# Reading a minibinder's interface with YtrA, one variant at a time

The target is YtrA from Clostridium, a helix-turn-helix transcriptional repressor. The site combines its N-terminal strand, a helix with the loop leading into it, and a basic turn farther along the chain.

Target sequence: MFLRIDLESEEPIYLQIRNEVIKGIAKGEIVEGDELPSVRALAEEIGVNMHTVNKSYALLKEDGYVRMDRRKGAVISFSLDDSNRKFRRNMEKDMELMVAQCINRGISEEEAKKNIEELFKKFNS

Starting minibinder, 67 residues: SDSFVISDEELIREAGVSADYRDPDGRRVLIYRRQARDGDRRFLDLLIVFRAPDDAESRVRLRIRLP

Computed backbone of the complex, before any changes:
């Protein structure tokens, strides 16, 4: 598992951790059974409080990417069935706003479809 | 590229152990850390190794871009 965190970014650290894990899973670089760092160890090395790291791990658990193991701490474990309905509703809302931004900016349907296609290729290589 | 990352084995060899302790569940935790530069960008490279008493091992690699 390899996580890249940028302390100069405007993106909140807890979102960076969450997004790095999700993207790593999509690329096949992070697999089921992989262990996340302990909350204390990661918080110390990044220079954030433990609440920031706990928030990231809680979101990953809620999304169905992580389980808490007594011995191993946070472990990559998929339980996506319960979260899929919420994800699909949020995706529809986010896509609606993205399409509206594209229309207002003169980005064609063809260009938007091509960009999405390229992103799927990026993760499936 | 400008984001050259050394291997785990190179990091272990170059950095030495920066932390070595047992977690509450009896696993050994080893931390290797190294500061690196890519032009004006500064990075902290980390390897965290978890060892069970039966020699089962898992690893986490981090790269943190510093201010």
């Amino acid at each position: 598992m390899f996580l890249r965190i940028d302390l100069e970014s405007e993106e909140p650290i807890y979102l960076q951790i969450r997004n790095e894990v999700i993207k790593g899973i999509a690329k096949g670089e992070i697999v089921e059974g992989d262990e996340l760092p302990s909350v204390r160890a990661l918080a110390e090395e990044i220079g954030v409080n433990m609440h920031t790291v706990n928030k990231s791990y809680a979101l990953l658990k809620e999304d169905g990417y992580v389980r808490m193991d007594r011995r191993k701490g946070a472990v990559i474990s998929f339980s996506l069935d319960d979260s899929n309905r919420k994800f699909r509703r949020n995706m529809e809302k986010d896509m609606e706003l993205m399409v509206a931004q594209c229309i207002n900016r003169g980005i064609s349907e063809e260009e938007a479809k091509k960009n999405i296609e390229e992103l799927f290729k990026k993760f499936n290589s | 590229s400008d984001s050259f990352v050394i291997s785990d084995e190179e990091l272990i060899r170059e950095a030495g152990v920066s932390a070595d302790y047992r977690d509450p569940d009896g696993r050994r935790v080893l931390i290797y850390r190294r500061q690196a530069r890519d032009g004006d960008r500064r990075f902290l490279d980390l390897l965290i190794v978890f060892r069970a008493p039966d020699d089962a091992e898992s690893r986490v690699r981090l790269r943190i871009r510093l201010p």

All the structures and binding outcomes here are computed predictions, and none has been measured.

In the starting model, the binder's fourth strand pairs with target Met1 through Leu7 by backbone hydrogen bonds. Its second and third strands reach target Glu35, Pro37 and Glu45, and a loop meets target Arg71. Each variant is compared with the parent sequence, meaning the best design up to that point.

## The paired strand and the loop beside target Arg71

The first variant combines Arg33Met and Arg65Pro. Binder Arg33 forms a salt bridge with target Glu45. Binder Arg65 pairs its backbone with target Ile5 and Leu7, lies against Asp6 and forms a salt bridge with Glu8. Predicted affinity falls sharply, and the model cannot place the binder with confidence. Proline lacks a backbone NH and fits poorly in a strand, so disrupted pairing is a plausible cause. Both replacements also remove a positive charge, however, and their effects cannot be separated.

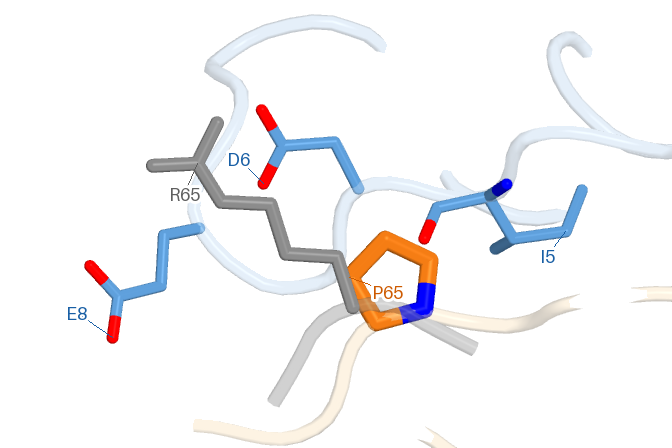
Arg65Pro is shown near target Ile5, Asp6 and Glu8, with the old side chain gray, the new one orange and target residues blue. Only one of the repeated predictions is pictured each time, with dashes for its possible hydrogen bonds; a bond that most other predictions lack is treated as absent in the text.

Next come Asp23Ser and Arg61Thr. Binder Asp23 has no consistent target contact, while Arg61 pairs with the backbone of target Met1 and Leu3 and rests on Phe2. The variant ranks about level with the parent sequence and is not kept. Ser23 also finds no lasting partner, and Thr61 preserves the arginine's contacts, as expected where the backbone does much of the work. Elsewhere, some contacts are gained and others lost.

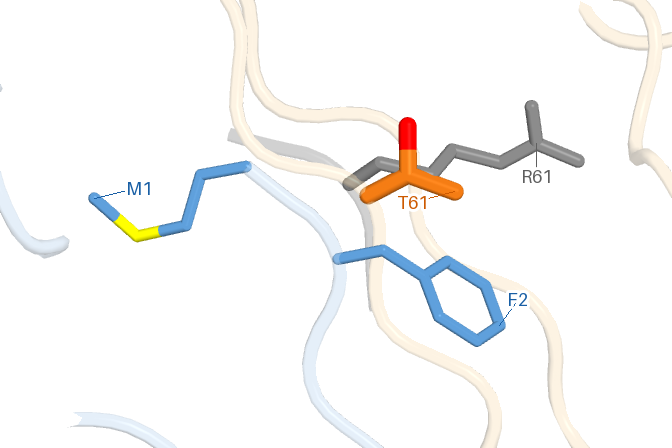
Arg61Thr is shown beside target Met1 and Phe2.

Asp25Tyr changes the binder loop residue that leans on target Arg71. Predicted affinity rises sharply, and this becomes the parent sequence. Tyr25 spreads across target Arg71, Lys72 and Gly73. Nearby, binder Arg27 gains hydrogen bonds to the backbone of target Leu36 and Lys72, and binder Phe50 reaches target Glu35. A larger, neutral side chain seems to seat this whole corner better, even though aspartate looks like the natural charge partner for a basic turn.

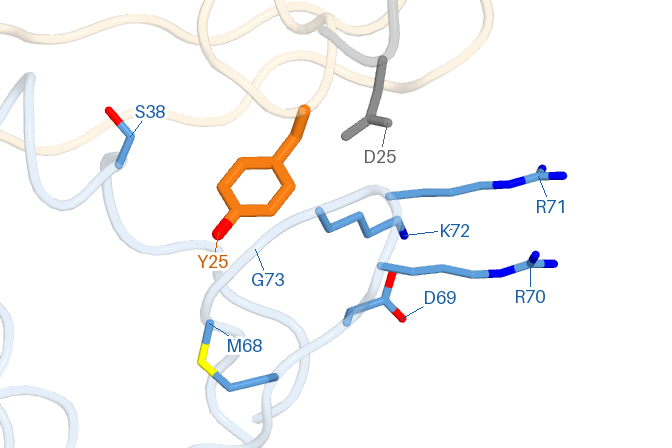
Asp25Tyr is shown with target Ser38 and the stretch from Met68 to Gly73.

Asp23Ala arrives together with Leu62Lys. In the new parent sequence, binder Asp23 only grazes target Ser38, whereas Leu62, on the fourth strand, sits against target Leu3 and Leu42. The pair scores far below the parent sequence and yields no reliable bound arrangement. Putting a charge between two leucines is the likely problem, although a contribution from Ala23 cannot be excluded.

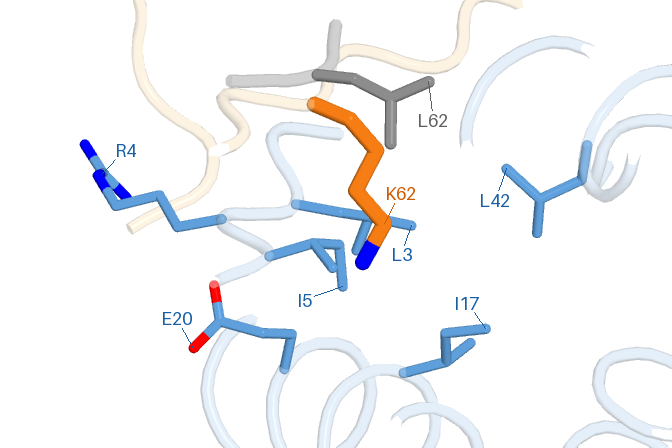
Leu62Lys, laid onto the earlier design's pose, is shown near target Leu3, Ile5 and Leu42.

Leu62Tyr changes the same contact with target Leu3 and Leu42, this time alone. By the model, it is far less likely to bind, and again its placement is uncertain. Tyrosine is bulkier than leucine and carries a polar hydroxyl. Both results at position 62 fit a snug, nonpolar space that accommodates neither a charge nor a large ring.

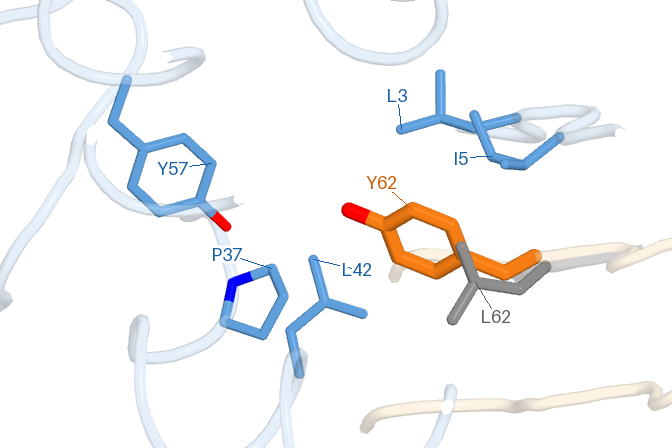
Leu62Tyr is shown among target Leu3, Ile5, Pro37, Leu42 and Tyr57.

## Around target Glu35 and Glu45

Ala56Arg lengthens a fourth-strand binder residue that makes no regular contact with the target. It ranks better and is carried forward. Arg56 forms a salt bridge with target Glu35 and also lies against Lys72. That brings two positive charges close together, but the added bridge and packing apparently outweigh the repulsion.

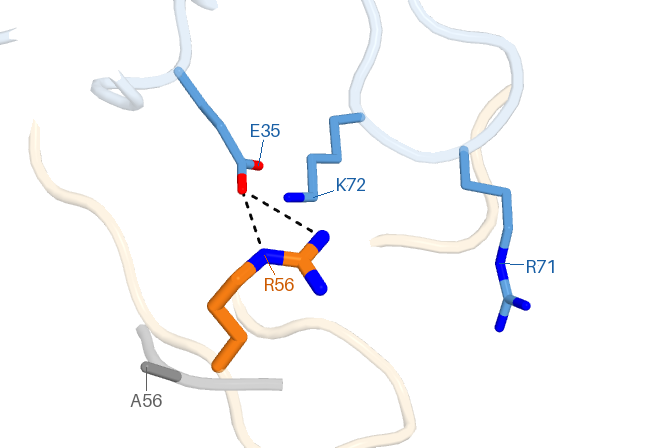
Ala56Arg is shown with target Glu35, Arg71 and Lys72.

Ile31Met and Ser58Val are tried together. Binder Ile31 rests against target Glu45, and Ser58 just brushes target Glu35. This variant is predicted to bind much worse. Met31 adds contact with target Ala41 and Val58 settles against Glu35, but binder Arg27 loses its hydrogen bonds to the target backbone and Phe50 leaves target Leu36. The local gains may come at the cost of the neighboring fit, though neither replacement can be singled out.

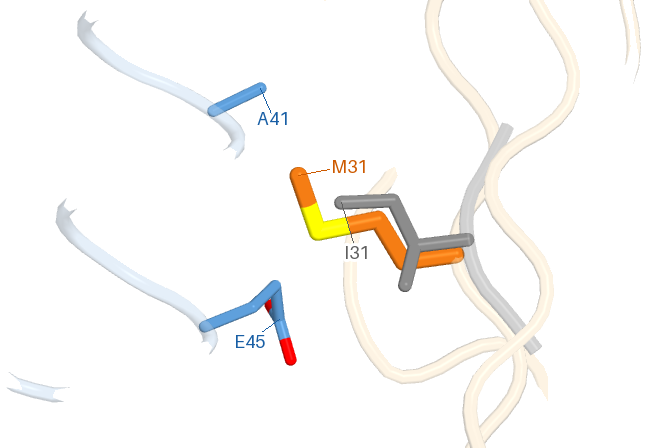
Ile31Met is shown beside target Ala41 and Glu45.

Asp23Thr alters the first-strand binder residue that lightly touches target Ser38. The result is a large drop in predicted affinity. Thr23 makes only a glancing contact with target Arg71. Binder Tyr25 loses target Gly73 and Arg27 loses its bonds to the target backbone, although Arg65 gains a salt bridge with target Asp6. Branched threonine may shift the adjacent loop. Aspartate itself need not be essential, since serine was tolerated in an earlier double replacement, before Tyr25 was present.

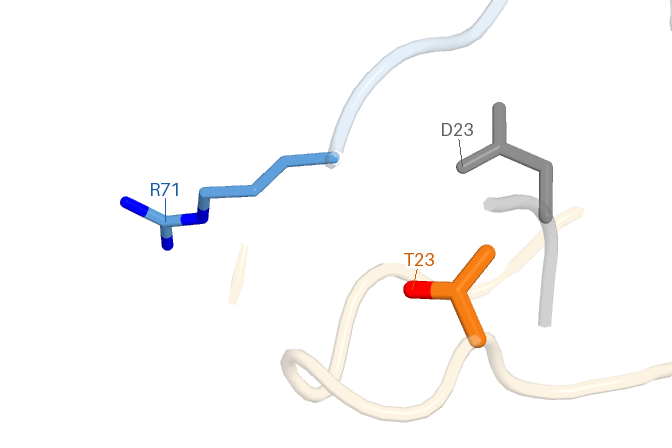
Asp23Thr is shown near target Arg71, with the old binder laid onto the new pose.

On the binder's third strand, Ile48Tyr enlarges a residue that skims target Pro37 and Glu45. It ranks worse than the parent sequence. Tyr48 contacts both more fully and hydrogen-bonds to the backbone of target Ala41, while binder Val60 loses contact with target Leu3. The ring may prop the sheet away from its preferred position.

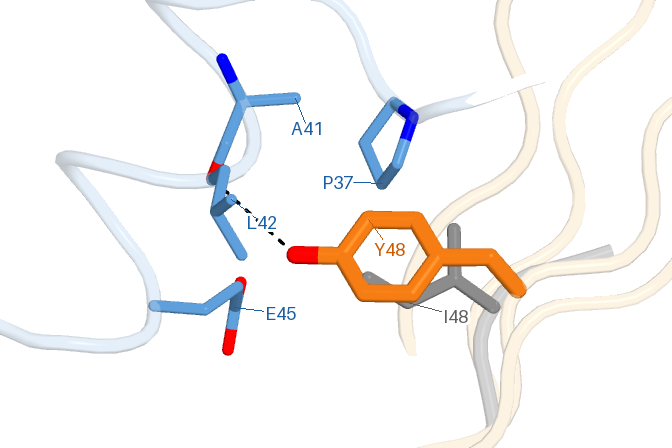
Ile48Tyr is shown with target Pro37, Ala41, Leu42 and Glu45.

Arg33Leu replaces a second-strand arginine that, in the current parent sequence, has only marginal contact with target Glu45. Predicted affinity falls. Leu33 touches that glutamate just as lightly, so the contacts do not explain the result. Losing a positive charge near an acidic patch is one possibility, since attraction does not require a persistent salt bridge.

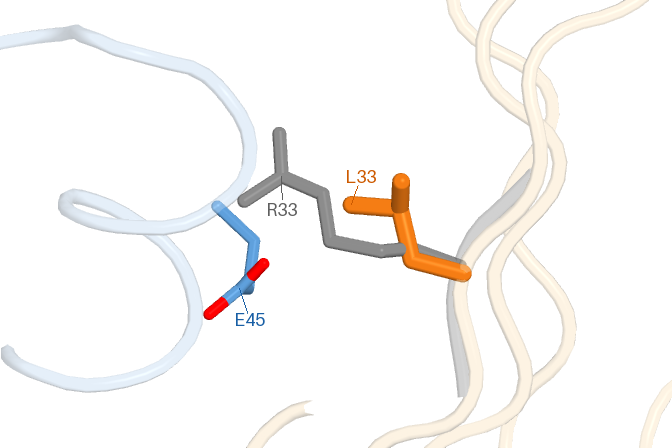
Arg33Leu is shown opposite target Glu45.

## The binder's C-terminus and the face of its sheet

Pro67Arg changes the binder's last residue, which lies against target Leu7. The ranking is essentially unchanged, and proline stays. Arg67 keeps that contact, adds a hydrogen bond to the Leu7 backbone and reaches target Glu8. Extra contacts at a chain end may be worth little because a flexible residue must be held still to make them.

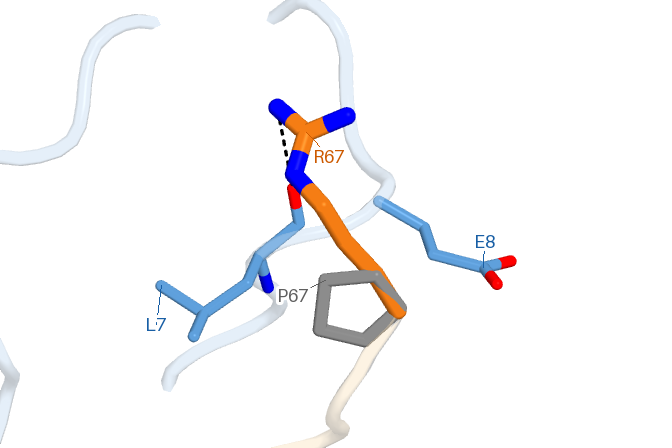
Pro67Arg is shown beside target Leu7 and Glu8.

Ile48Lys puts a charge where binder isoleucine lightly meets target Pro37 and Glu45. It scores far below the parent sequence. Lys48 does form a salt bridge with Glu45, and some contacts appear elsewhere. However, binder Asp2 loses its bridge to target Arg4, Tyr25 loses target Gly73, and Arg27 loses its bond to target Leu36. Together with the tyrosine result, this suggests that position 48 suits a compact nonpolar residue that lets the surrounding surfaces close.

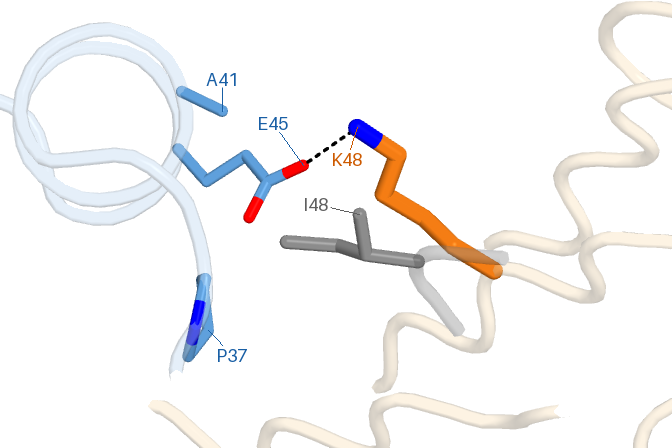
Ile48Lys is shown with target Pro37, Ala41 and Glu45.

Arg27Leu swaps out the binder side chain that bridges to target Glu35 and hydrogen-bonds to the backbone of Leu36 and Lys72. The model makes binding far less likely. Leu27 has no stable target contact, and binder Tyr25, Phe50 and Arg56 each lose some packing. Arginine's long reach and multiple hydrogen-bond donors appear to tie two target segments to the binder, which leucine cannot do.

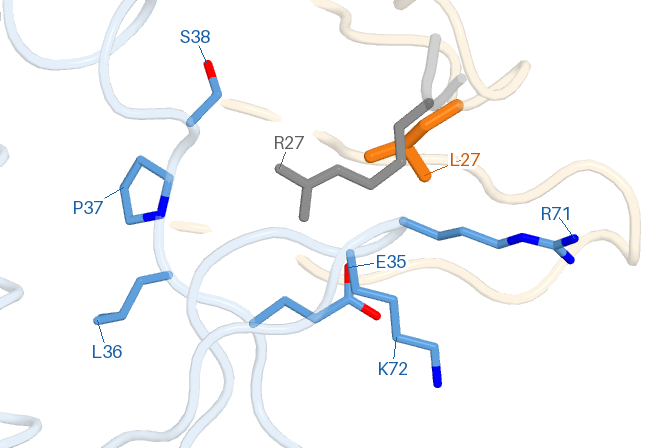
Arg27Leu is shown with target Glu35 through Ser38, Arg71 and Lys72.

Arg63Leu makes the same exchange on the fourth strand, where the binder residue rests on target Phe2 and pairs with the backbone of Leu3 and Ile5. Predicted affinity rises, and Leu63 joins the parent sequence. Its contacts are the same as before, so they offer no direct explanation. Leucine may simply be a better nonpolar neighbor for the phenyl ring, and it removes a positive charge near target Arg4.

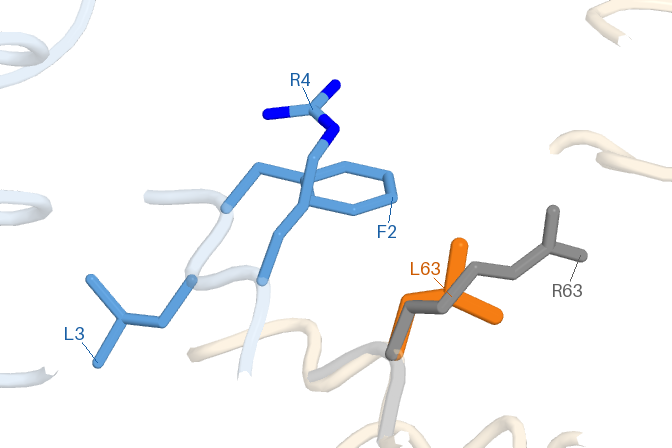
Arg63Leu is shown beside target Phe2, Leu3 and Arg4.

Leu46Arg is paired with Asp55Gly. Binder Leu46, on the third strand, lies against target Glu45, while Asp55 has no settled target contact. The variant scores above the parent sequence, and both replacements are kept. Arg46 retains the packing and adds a salt bridge with Glu45, and Gly55 stays out of contact. Binder Ile48 and Phe50 also close against target Glu45 and Glu35, respectively. The new bridge is an appealing explanation, but glycine could contribute by changing backbone flexibility or removing a negative charge.

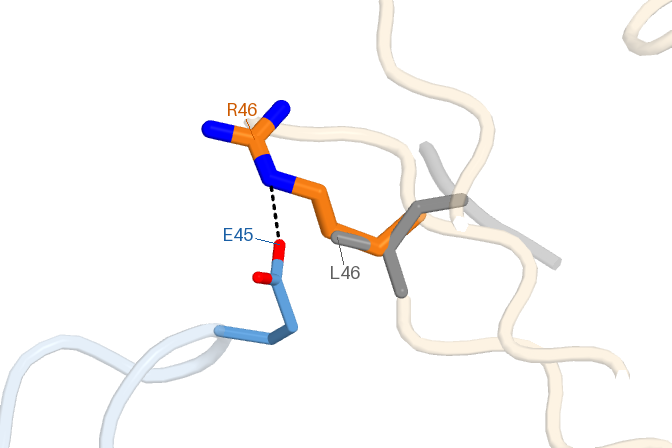
Leu46Arg is shown next to target Glu45.

## The target's turn from Arg70 to Gly73

Tyr25Gln exchanges the binder ring that now covers target Ser38, Arg71, Lys72 and Gly73 for an amide. Predicted affinity holds about steady, and the parent sequence keeps tyrosine. Gln25 gives up Ser38 but retains the other contacts, which suggests that an aromatic ring is not required here.

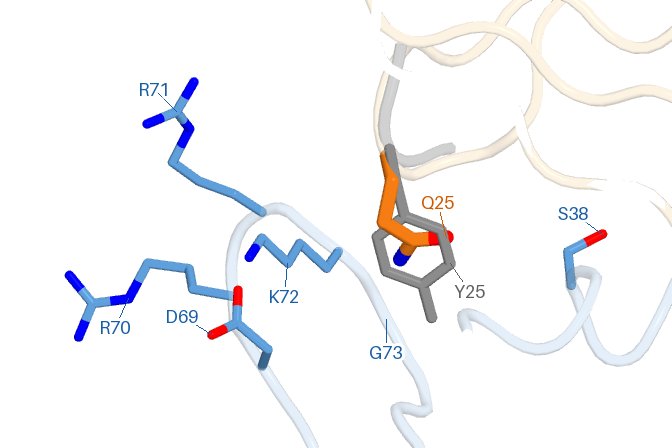
Tyr25Gln is shown with target Ser38 and Asp69 through Gly73.

Arg27Asp reverses the charge of the binder residue linking target Glu35 with the backbone of Leu36 and Lys72. The variant ranks worse. Asp27 makes none of those bonds and places a negative charge near Glu35, while binder Tyr25 and Phe50 lose contacts. Repulsion may contribute, but neutral leucine also fared poorly, so the shared cause is probably the loss of arginine's interactions.

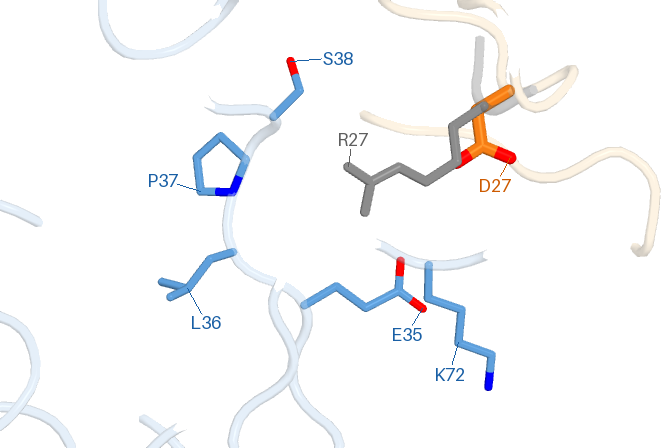
Arg27Asp is shown with target Glu35 through Ser38 and Lys72.

Tyr25Leu puts an aliphatic side chain in place of the ring spanning target Ser38 and Arg71 through Gly73. It scores on a par with the parent sequence and is not adopted. Leu25 retains only Lys72, while binder Ile48 gains contact with target Leu42 and binder Leu62 with target Glu45. Those gains may compensate, or broad coverage of the turn may matter little.

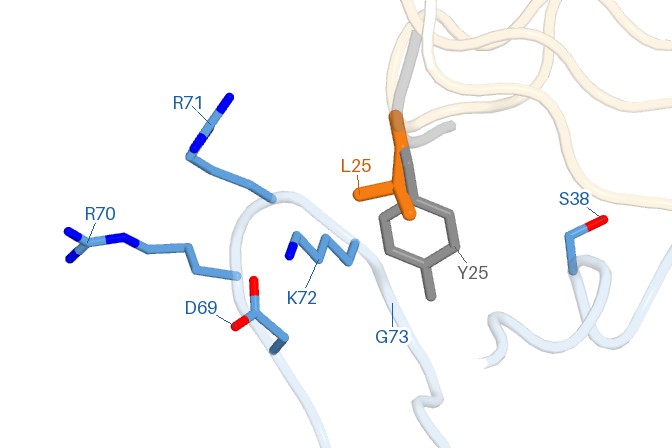
Tyr25Leu is shown near target Ser38 and the Asp69 to Gly73 segment.

Tyr25His tries a smaller ring in place of the one touching target Ser38 and the same turn. The model sees little difference, so tyrosine remains. His25 lies against target Arg71 and Gly73 and hydrogen-bonds to the backbone of Arg70. Since glutamine, leucine and histidine all roughly match tyrosine, the earlier gain at position 25 may owe more to replacing a short, charged aspartate than to any particular tyrosine contact.

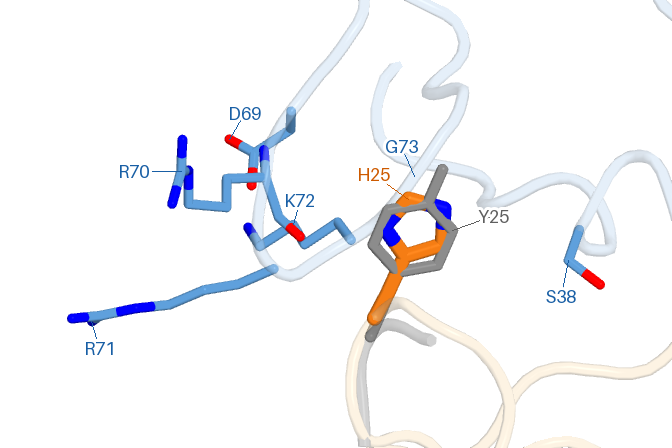
Tyr25His is shown with target Ser38 and Asp69 through Gly73.

## What the predictions favor against YtrA

The best design overall carries Asp25Tyr, Leu46Arg, Asp55Gly, Ala56Arg and Arg63Leu. It ranks far better than the start, and its interface is confidently predicted.

Final sequence: SDSFVISDEELIREAGVSADYRDPYGRRVLIYRRQARDGDRRFLDRLIVFRAPDGRESRVRLLIRLP

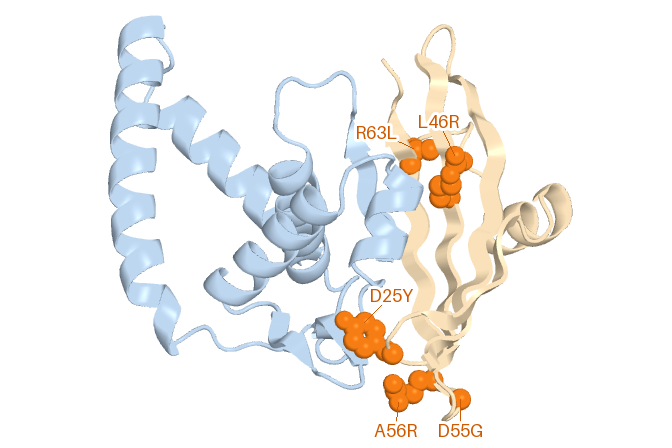
The final complex is shown with the target pale blue, the binder pale orange and the side chains that differ from the start as orange spheres.

The predictions favor a binder strand that pairs with the target's N-terminus, here through the backbones of binder positions 59, 61, 63 and 65. Position 61 appears to accept threonine as well as arginine, and 63 does better with leucine beside target Phe2. Between the pairing residues, binder Val60, Leu62 and Ile64 meet a nonpolar surface that includes target Leu3, Leu7, Leu42 and Ile46. Keep leucine at 62, and treat proline within this strand as a risk.

Around that core, the models favor arginines facing the target's glutamates: binder positions 27 and 56 at Glu35, and 33 and probably 46 at Glu45. Arg27 is especially worth preserving because it also bonds to the target backbone, beside the patch where binder Phe50 covers target Glu35 through Pro37. Binder position 25 accepts varied, largely neutral side chains bigger than aspartate.

The predictions argue against tyrosine or lysine at binder position 48, threonine at 23, and the combination of Met31 and Val58. Several of these add a contact of their own while disturbing others, so judge each new hydrogen bond or salt bridge by what happens to the rest of the interface.